# Refining a minibinder against a Clostridium phage protein

The starting design is a 73-residue minibinder, with one short strand and three helices, that sits against a phage protein from Clostridium. All structures here come from a model, and the effects on binding are predicted from those structures rather than measured.

Target sequence: MAKKDFKNFRDPVVYVLNQELRKRNLRNKVSIEPGWDGELIQYPVELIRDSNKKVTKIIYATGADQWSQKLIRDGTGKIYQVKTTFPDSSTETIQINRFDNVVNTITEV

Starting design: GLLRKGETMAIDELIDQIRERLRKRSPEEAREFEEFAREFRRWERDGGLPSDVLAAAAVVSMFQMFRSLAREQ

This is the structural model for those sequences.
């Protein structure tokens, strides 16, 4: 089966987000800093925030292709689970396990 | 799937698996992914917002990319 480039689908979304951040860093000659308000407007990405301005959901695409990731934080405020809702409404939850504040392992819940 | 529910994978192993599979498909994509992976680790180490959001999204998207690549083979 000939696979289409994953860049046209949700699998490389992180590539797109990372490339956009790099473009902004190069353009501004500023590294991404703690305290950046976290609004990442990438094609087509929407961020949902709580009352403390913390991102709680990322929505990708529009219409029938829309999918999303819900960001679930632990007691320290770090994101420890991400629940992905796919366009067919099915879900997948990945747990992010940190050691020394760095992502160490992942677990499919 | 590549993981059973409750199974754990090291993030560095995930990165290596993606890199190896991308090389088979496209050396250019593998190089781009390597650069992304280095940037991801740098942002994690340095901390801060939105690096936490990007780290979480990056990890999950890498896992989904790995599953997609694995299905191709």
């Amino acid at each position: 089966m000939a696979k289409k480039d994953f860049k046209n689908f949700r699998d490389p979304v992180v590539y797109v987000l990372n490339q956009e951040l790099r473009k902004r860093n190069l353009r501004n000659k500023v590294s991404i800093e703690p305290g950046w308000d976290g609004e990442l407007i990438q094609y087509p990405v929407e961020l949902i925030r709580d009352s403390n301005k913390k991102v709680t959901k990322i929505i990708y695409a529009t219409g029938a292709d829309q999918w999303s990731q819900k960001l679930i934080r632990d007691g320290t405020g770090k994101i420890y689970q991400v629940k992905t809702t796919f366009p067919d409404s099915s879900t997948e939850t990945i747990q992010i396990n940190r050691f020394d504040n760095v992502v160490n392992t992942i677990t499919e819940v | 799937g590549l993981l059973r529910k409750g199974e754990t994978m090291a993030i560095d192993e995930l990165i290596d698996q993606i890199r190896e599979r991308l090389r088979k498909r496209s050396p250019e994509e593998a190089r781009e992914f390597e650069e992304f992976a280095r940037e991801f680790r740098r942002w994690e180490r340095d901390g801060g917002l939105p690096s936490d959001v990007l780290a979480a999204a990056a990890v999950v998207s890498m896992f989904q990319m790995f599953r997609s690549l694995a299905r191709e083979q």

The binder's strand runs alongside the target's last strand. Backbone hydrogen bonds link binder G6 and E7 to target E108, binder M9 to target I106, and binder I11, in helix 1, to target N104. From helix 2, R41 and E44 hydrogen-bond to the backbone of target V103.

Helix 3 supplies most of the side-chain packing. Its V53, A56, V59, V60 and F63 cover a nonpolar surface that includes target L71, I79, V82, I94 and I106. Salt bridges flank this patch, joining binder D52 to target R73 and R98, and binder R67 to target E92.

Each design below makes substitutions in the baseline, the best binder so far, and is compared with it.

## 1. E44T and R67N

With E44T in helix 2 and R67N in helix 3, predicted binding is reduced. T44 still packs against target V103 and hydrogen-bonds to it, but the short, neutral N67 cannot keep the salt bridge to target E92. That loss is a plausible cause, although the binder also shifts and gives up contacts at D52 and V59. The starting design remains the baseline.

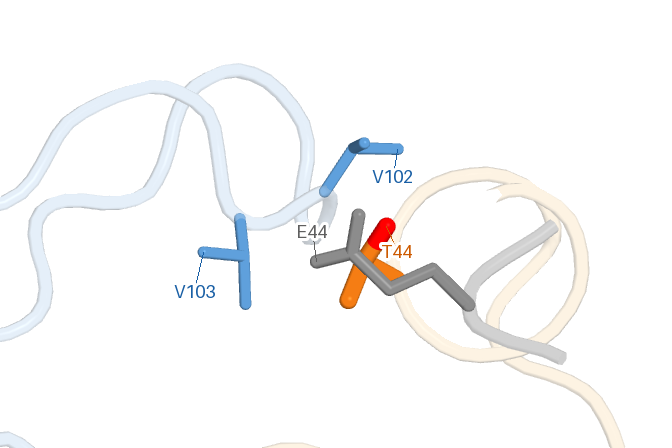
Binder E44T beside target V102 and V103, with the old side chain gray, the new one orange and target residues blue. Each close-up shows one of several predicted models, with close polar atoms joined by dashes; the text counts only contacts that most of the models share.

## 2. L22I, R25Y and Q64T

This design combines L22I and R25Y in helix 1 with Q64T in helix 3, and is predicted to bind more weakly. Neither helix 1 position has a consistent target contact before or after. Binder Q64 hydrogen-bonds to target T84, whereas the shorter threonine only grazes target Q69. Binder D52 also loses its salt bridge to target R73. Position 64 may need more reach than threonine offers, though its effect is not isolated. The substitutions are dropped.

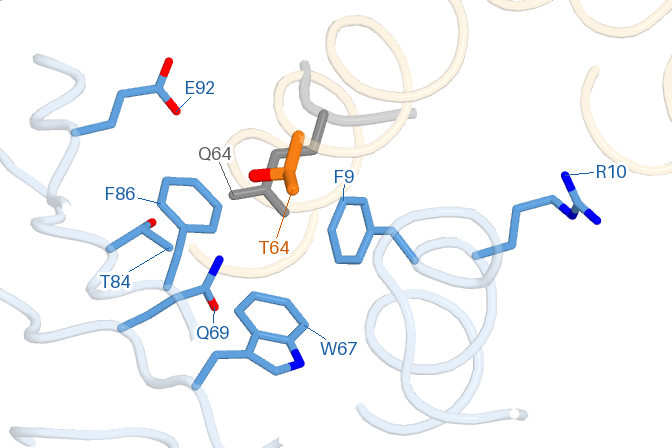
Binder Q64T with nearby target residues, including Q69, T84, F86 and E92.

## 3. F33Y and A56V

F33Y in helix 2 and A56V in helix 3 make the design less likely to bind, by the model. Y33 gains packing against target F9, and V56 rests on target I79 as alanine does. The shifted binder adds other contacts, while its E44 stops packing against target V103. These contacts do not readily explain the decline, and the baseline stands.

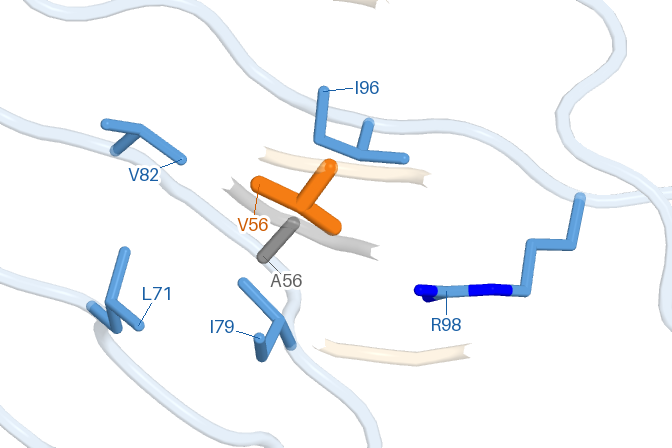
Binder A56V among target L71, I79, V82, I96 and R98.

## 4. E29V, F36Y and G47L

Predicted binding is greatly reduced by E29V and F36Y in helix 2 together with G47L in the following loop. The original residues have little or no contact with the target, yet the model can no longer place the binder reliably. Glycine allows turns that other residues strain to make, so G47L may disturb the fold, but any of the three could contribute. None is kept.

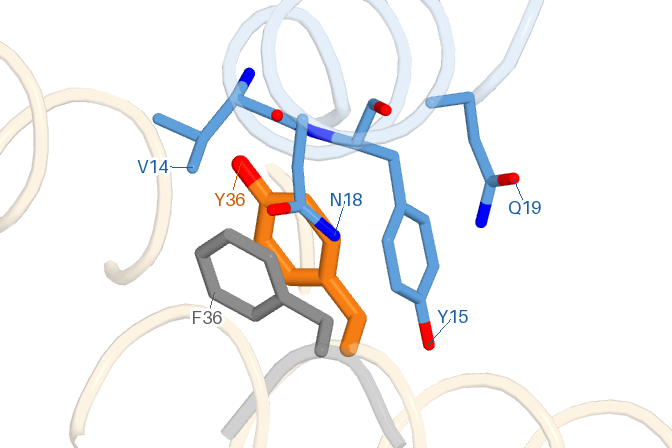
Binder F36Y, laid onto the earlier design's pose, near target V14, Y15, N18 and Q19.

## 5. Q64Y

With Q64Y alone in helix 3, predicted binding is improved. Glutamine offers a hydrogen bond to target T84. Tyrosine instead packs against target F6, T84 and F86 and hydrogen-bonds to target E92. As the binder resettles, its I11 also gains packing against target T105 and I106.

Tyrosine seems suited to this mixed surface because its ring can meet aromatic neighbours while its hydroxyl reaches a carboxylate. As the only substitution, Q64Y earns the credit, and it enters the baseline.

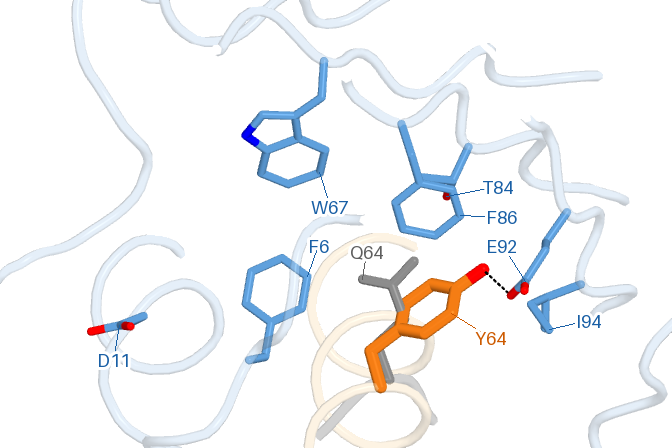
Binder Q64Y with surrounding target residues, including F6, T84, F86 and E92.

## 6. F33Y, E39V and F63L

Adding F33Y and E39V in helix 2 and F63L in helix 3 gives a design predicted to bind more weakly. Y33 keeps the baseline's contact with target F9, and V39 loses only a marginal one with target L21. L63 still meets target I94 and I106, but packing thins at binder I11 and V60. The smaller leucine may support this nonpolar cluster less well than phenylalanine, although the other substitutions cannot be ruled out. All three are discarded.

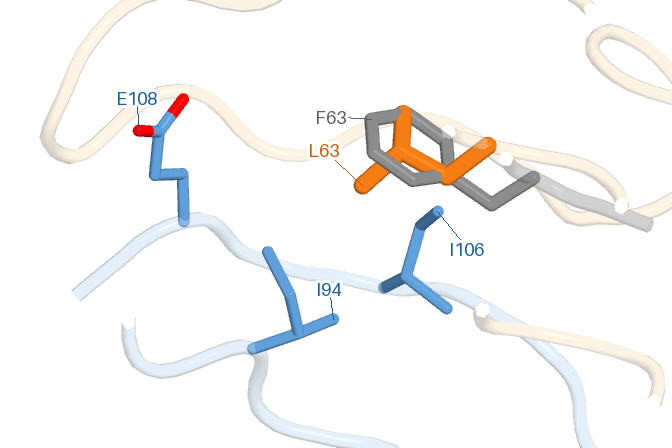
Binder F63L beside target I94, I106 and E108.

## 7. L49E and S61Q

L49E and S61Q, both in helix 3, make the design more likely to bind, by the model. Binder L49 has no regular partner, whereas E49 forms a salt bridge with target R49, packs against target K54 and hydrogen-bonds to the backbone of target V55. An acidic side chain is a natural match for this basic patch.

At position 61, serine's contact with target V13 gives way to glutamine's packing against target N25 and L40, with a hydrogen bond to the former. Either substitution could account for the gain, and both are carried forward.

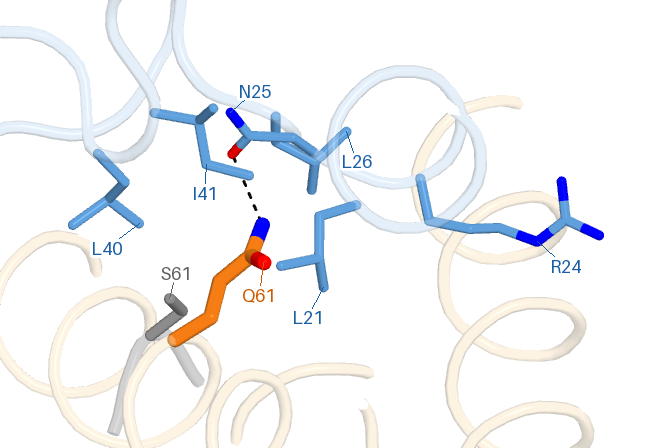
Binder S61Q, with the old binder laid onto the new pose, near target residues including N25 and L40.

## 8. V60A

V60A in helix 3 leaves predicted binding essentially unchanged. Alanine keeps valine's contact with target V82, and a shift brings binder Y64 against target T84. The extra bulk of valine appears dispensable, but with no clear gain the baseline retains V60.

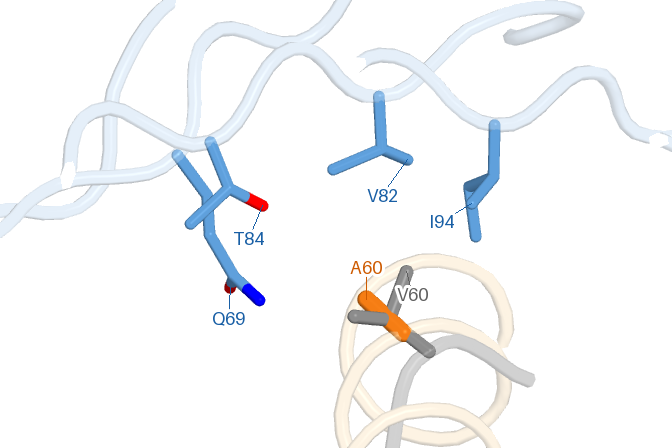
Binder V60A near target Q69, V82, T84 and I94.

## 9. K5R, E49D and Q61A

With K5R in the opening loop and E49D and Q61A in helix 3, the design is predicted to bind about as tightly as the baseline. R5 packs against target V109 as lysine does. D49 preserves the salt bridge to target R49 but loses the contacts with target K54 and V55. A61 gives up target N25 and only brushes target L40.

This suggests that the negative charge at binder position 49 matters more in design 7 than the glutamine at 61, though neither is tested alone. The baseline stays as it is.

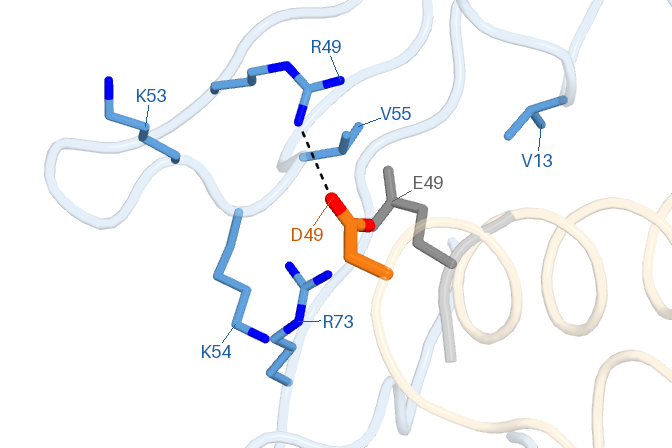
Binder E49D with nearby target residues, including R49, K54, V55 and R73.

## 10. F36Y, V53M and Y64E

F36Y in helix 2, combined with V53M and Y64E in helix 3, reduces predicted binding. Y36 loses phenylalanine's packing against target R24, while M53 keeps valine's partners and adds target V13 and I58. E64 gives up the ring's packing against target I32 and F86, and puts a negative charge beside target E92 in place of a hydrogen bond.

Binder R67 also loses a salt bridge to target E108. Repulsion and lost packing at position 64 are the likeliest explanation, in keeping with design 5. Nothing is carried forward.

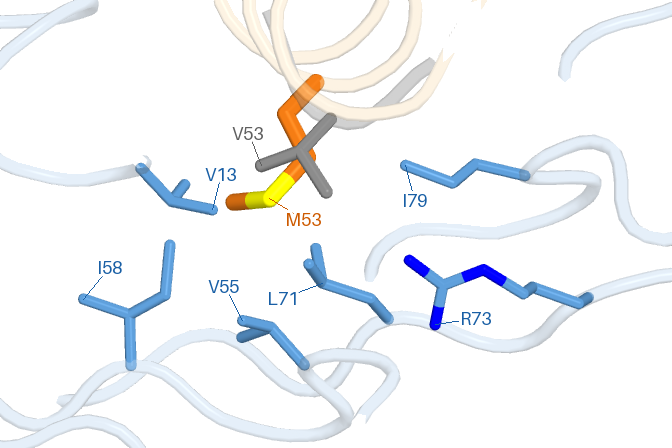
Binder V53M among target residues including V13, V55, I58 and L71.

## 11. E39R

After E39R in helix 2, the design is about as likely to bind as before, by the model. Binder E39 lies near the similarly charged target E20, and arginine turns that encounter into a salt bridge with added packing. Surface charges are well screened by water, which may be why the reversal makes so little difference. The baseline is retained.

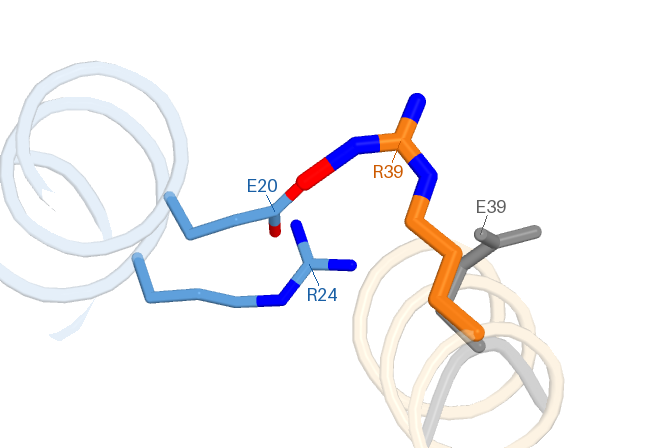
Binder E39R beside target E20 and R24.

## 12. E35Q and R71Y

Predicted binding is about the same with E35Q in helix 2 and R71Y in helix 3. Either residue at position 35 only skims target R24. Y71 loses arginine's salt bridge to target E33 and finds no lasting replacement, so that bridge near the binder's end probably contributes little. Neither substitution is adopted.

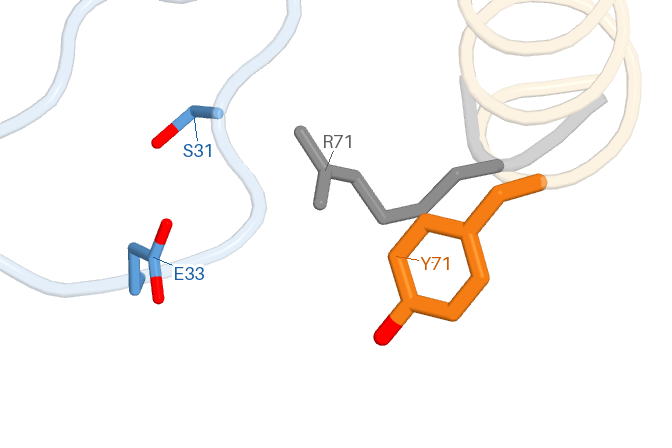
Binder R71Y near target S31 and E33.

## 13. E32R, E39R and E44S

This design carries E32R, E39R and E44S, all in helix 2, and is predicted to bind more tightly. Position 32 has no stable target contact in either form. R39 again pairs with target E20, though it also lies near the positive target K23. S44 keeps glutamate's packing and hydrogen bond with target V103 while letting go of target V102.

In the shifted pose, binder I11 gains contact with target T105 and binder Y64 with target T84, while binder R41 and V59 lose contacts with target V103. Since E39R alone makes little difference, the gain presumably involves the other substitutions or the combination, perhaps through overall charge or a better seating of the binder. All three join the baseline.

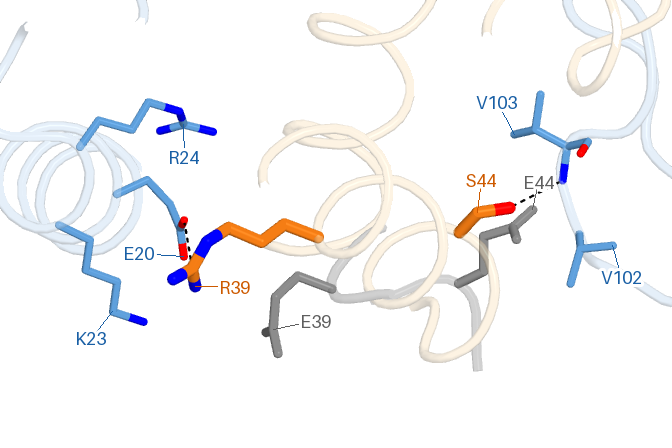
Binder E44S and E39R with target E20, K23, R24, V102 and V103.

## 14. A10S and V60A

A10S in the strand and V60A in helix 3 leave predicted binding effectively unchanged. Like alanine, S10 makes only glancing contact with target N104 and T105. A60 still reaches target V82 and I94, again suggesting that a small nonpolar side chain is enough there. The baseline keeps A10 and V60.

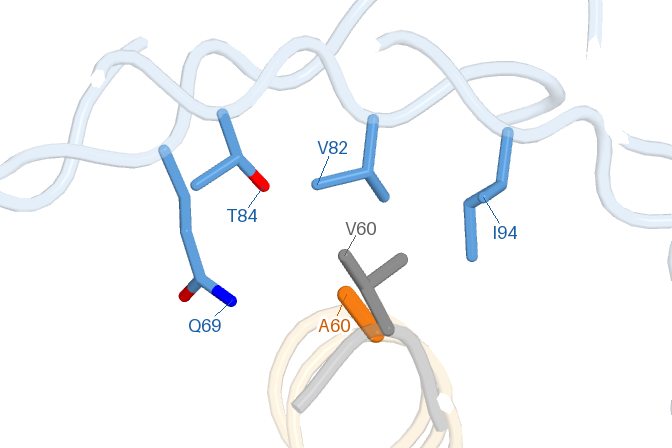
Binder V60A facing target Q69, V82, T84 and I94.

## 15. I11P and E35F

With I11P in helix 1 and E35F in helix 2, the design is far less likely to bind, by the model. No reliable placement emerges, so the new contacts cannot be read. In the baseline, E35 has no regular partner, but I11 packs along target V103 to I106 and shares a backbone hydrogen bond with target N104. Proline lacks an amide hydrogen and restricts the backbone, so it plausibly disrupts the strand pairing, although E35F may also contribute. Both are dropped.

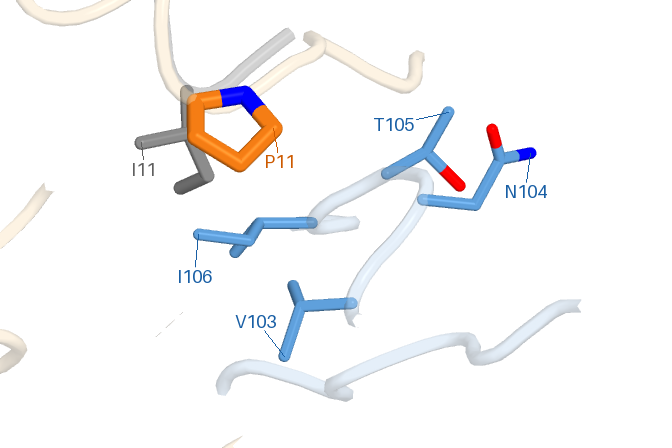
Binder I11P alongside target V103, N104, T105 and I106.

## 16. Q61V

Q61V in helix 3 produces no clear change in predicted binding. In the baseline, Q61 packs against target L40 and W67 and hydrogen-bonds to target Y60 and the backbone of target L40. Valine trades all of this for packing against target V13 as the binder shifts. Together with design 9, this suggests that a well-connected residue can still be replaceable. Q61 stays.

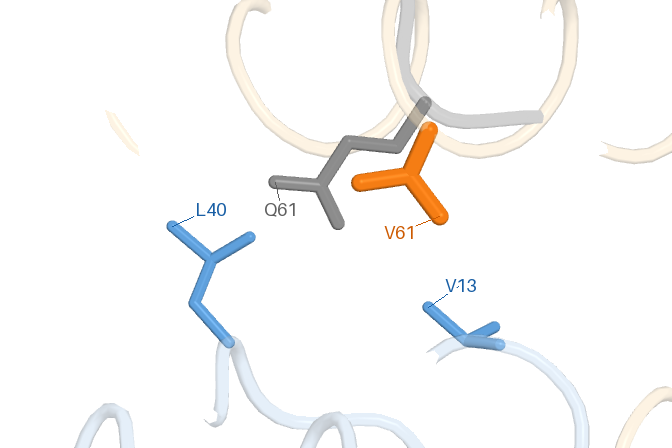
Binder Q61V, with the old binder laid onto the new pose, near target V13 and L40.

## The resulting binder

Design 13 is the best overall and is predicted to bind far more tightly than the start. It carries E32R, E39R, E44S, L49E, S61Q and Q64Y.

Final design: GLLRKGETMAIDELIDQIRERLRKRSPEEARRFEEFARRFRRWSRDGGEPSDVLAAAAVVQMFYMFRSLAREQ

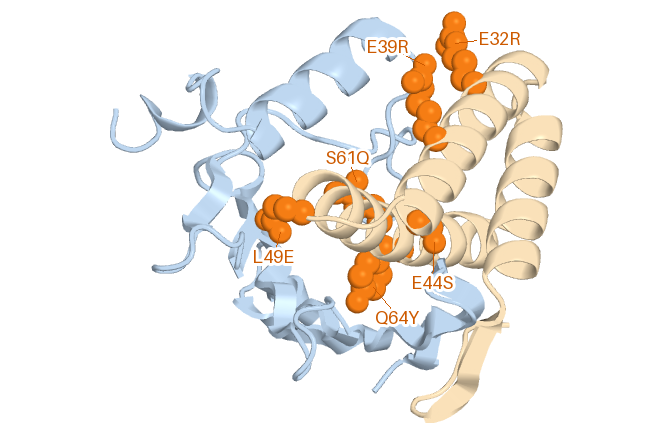
The final complex, with the target pale blue, the binder pale orange and side chains that differ from the start shown as orange spheres.

## What this target wants from a binder

The predictions favor a binder that pairs its backbone with target N104 to E108 and packs a nonpolar residue such as I11 along that strand. Next to it, binder V53, L54, A56, V59, V60 and F63 form a nonpolar helical face, with alanine tolerated at position 60.

The clearest preference is for tyrosine at binder position 64, where the ring meets target T84 and F86 and the hydroxyl can reach target E92. Evidence from combined substitutions also favors an acidic residue at binder position 49, facing target R49 or R73, and arginine at binder position 67, facing target E92 and E108. Binder R32, R39 and S44 are favored as a group, while positions 61 and 71 tolerate quite different side chains.

The predictions argue against short or acidic residues at binder position 64, loss of the charge at 67, and a smaller side chain at 63. Proline at 11 and replacement of the loop glycine at 47 call for the most caution, since they accompany the largest predicted losses. Each of these warnings is inferred from a design with several substitutions.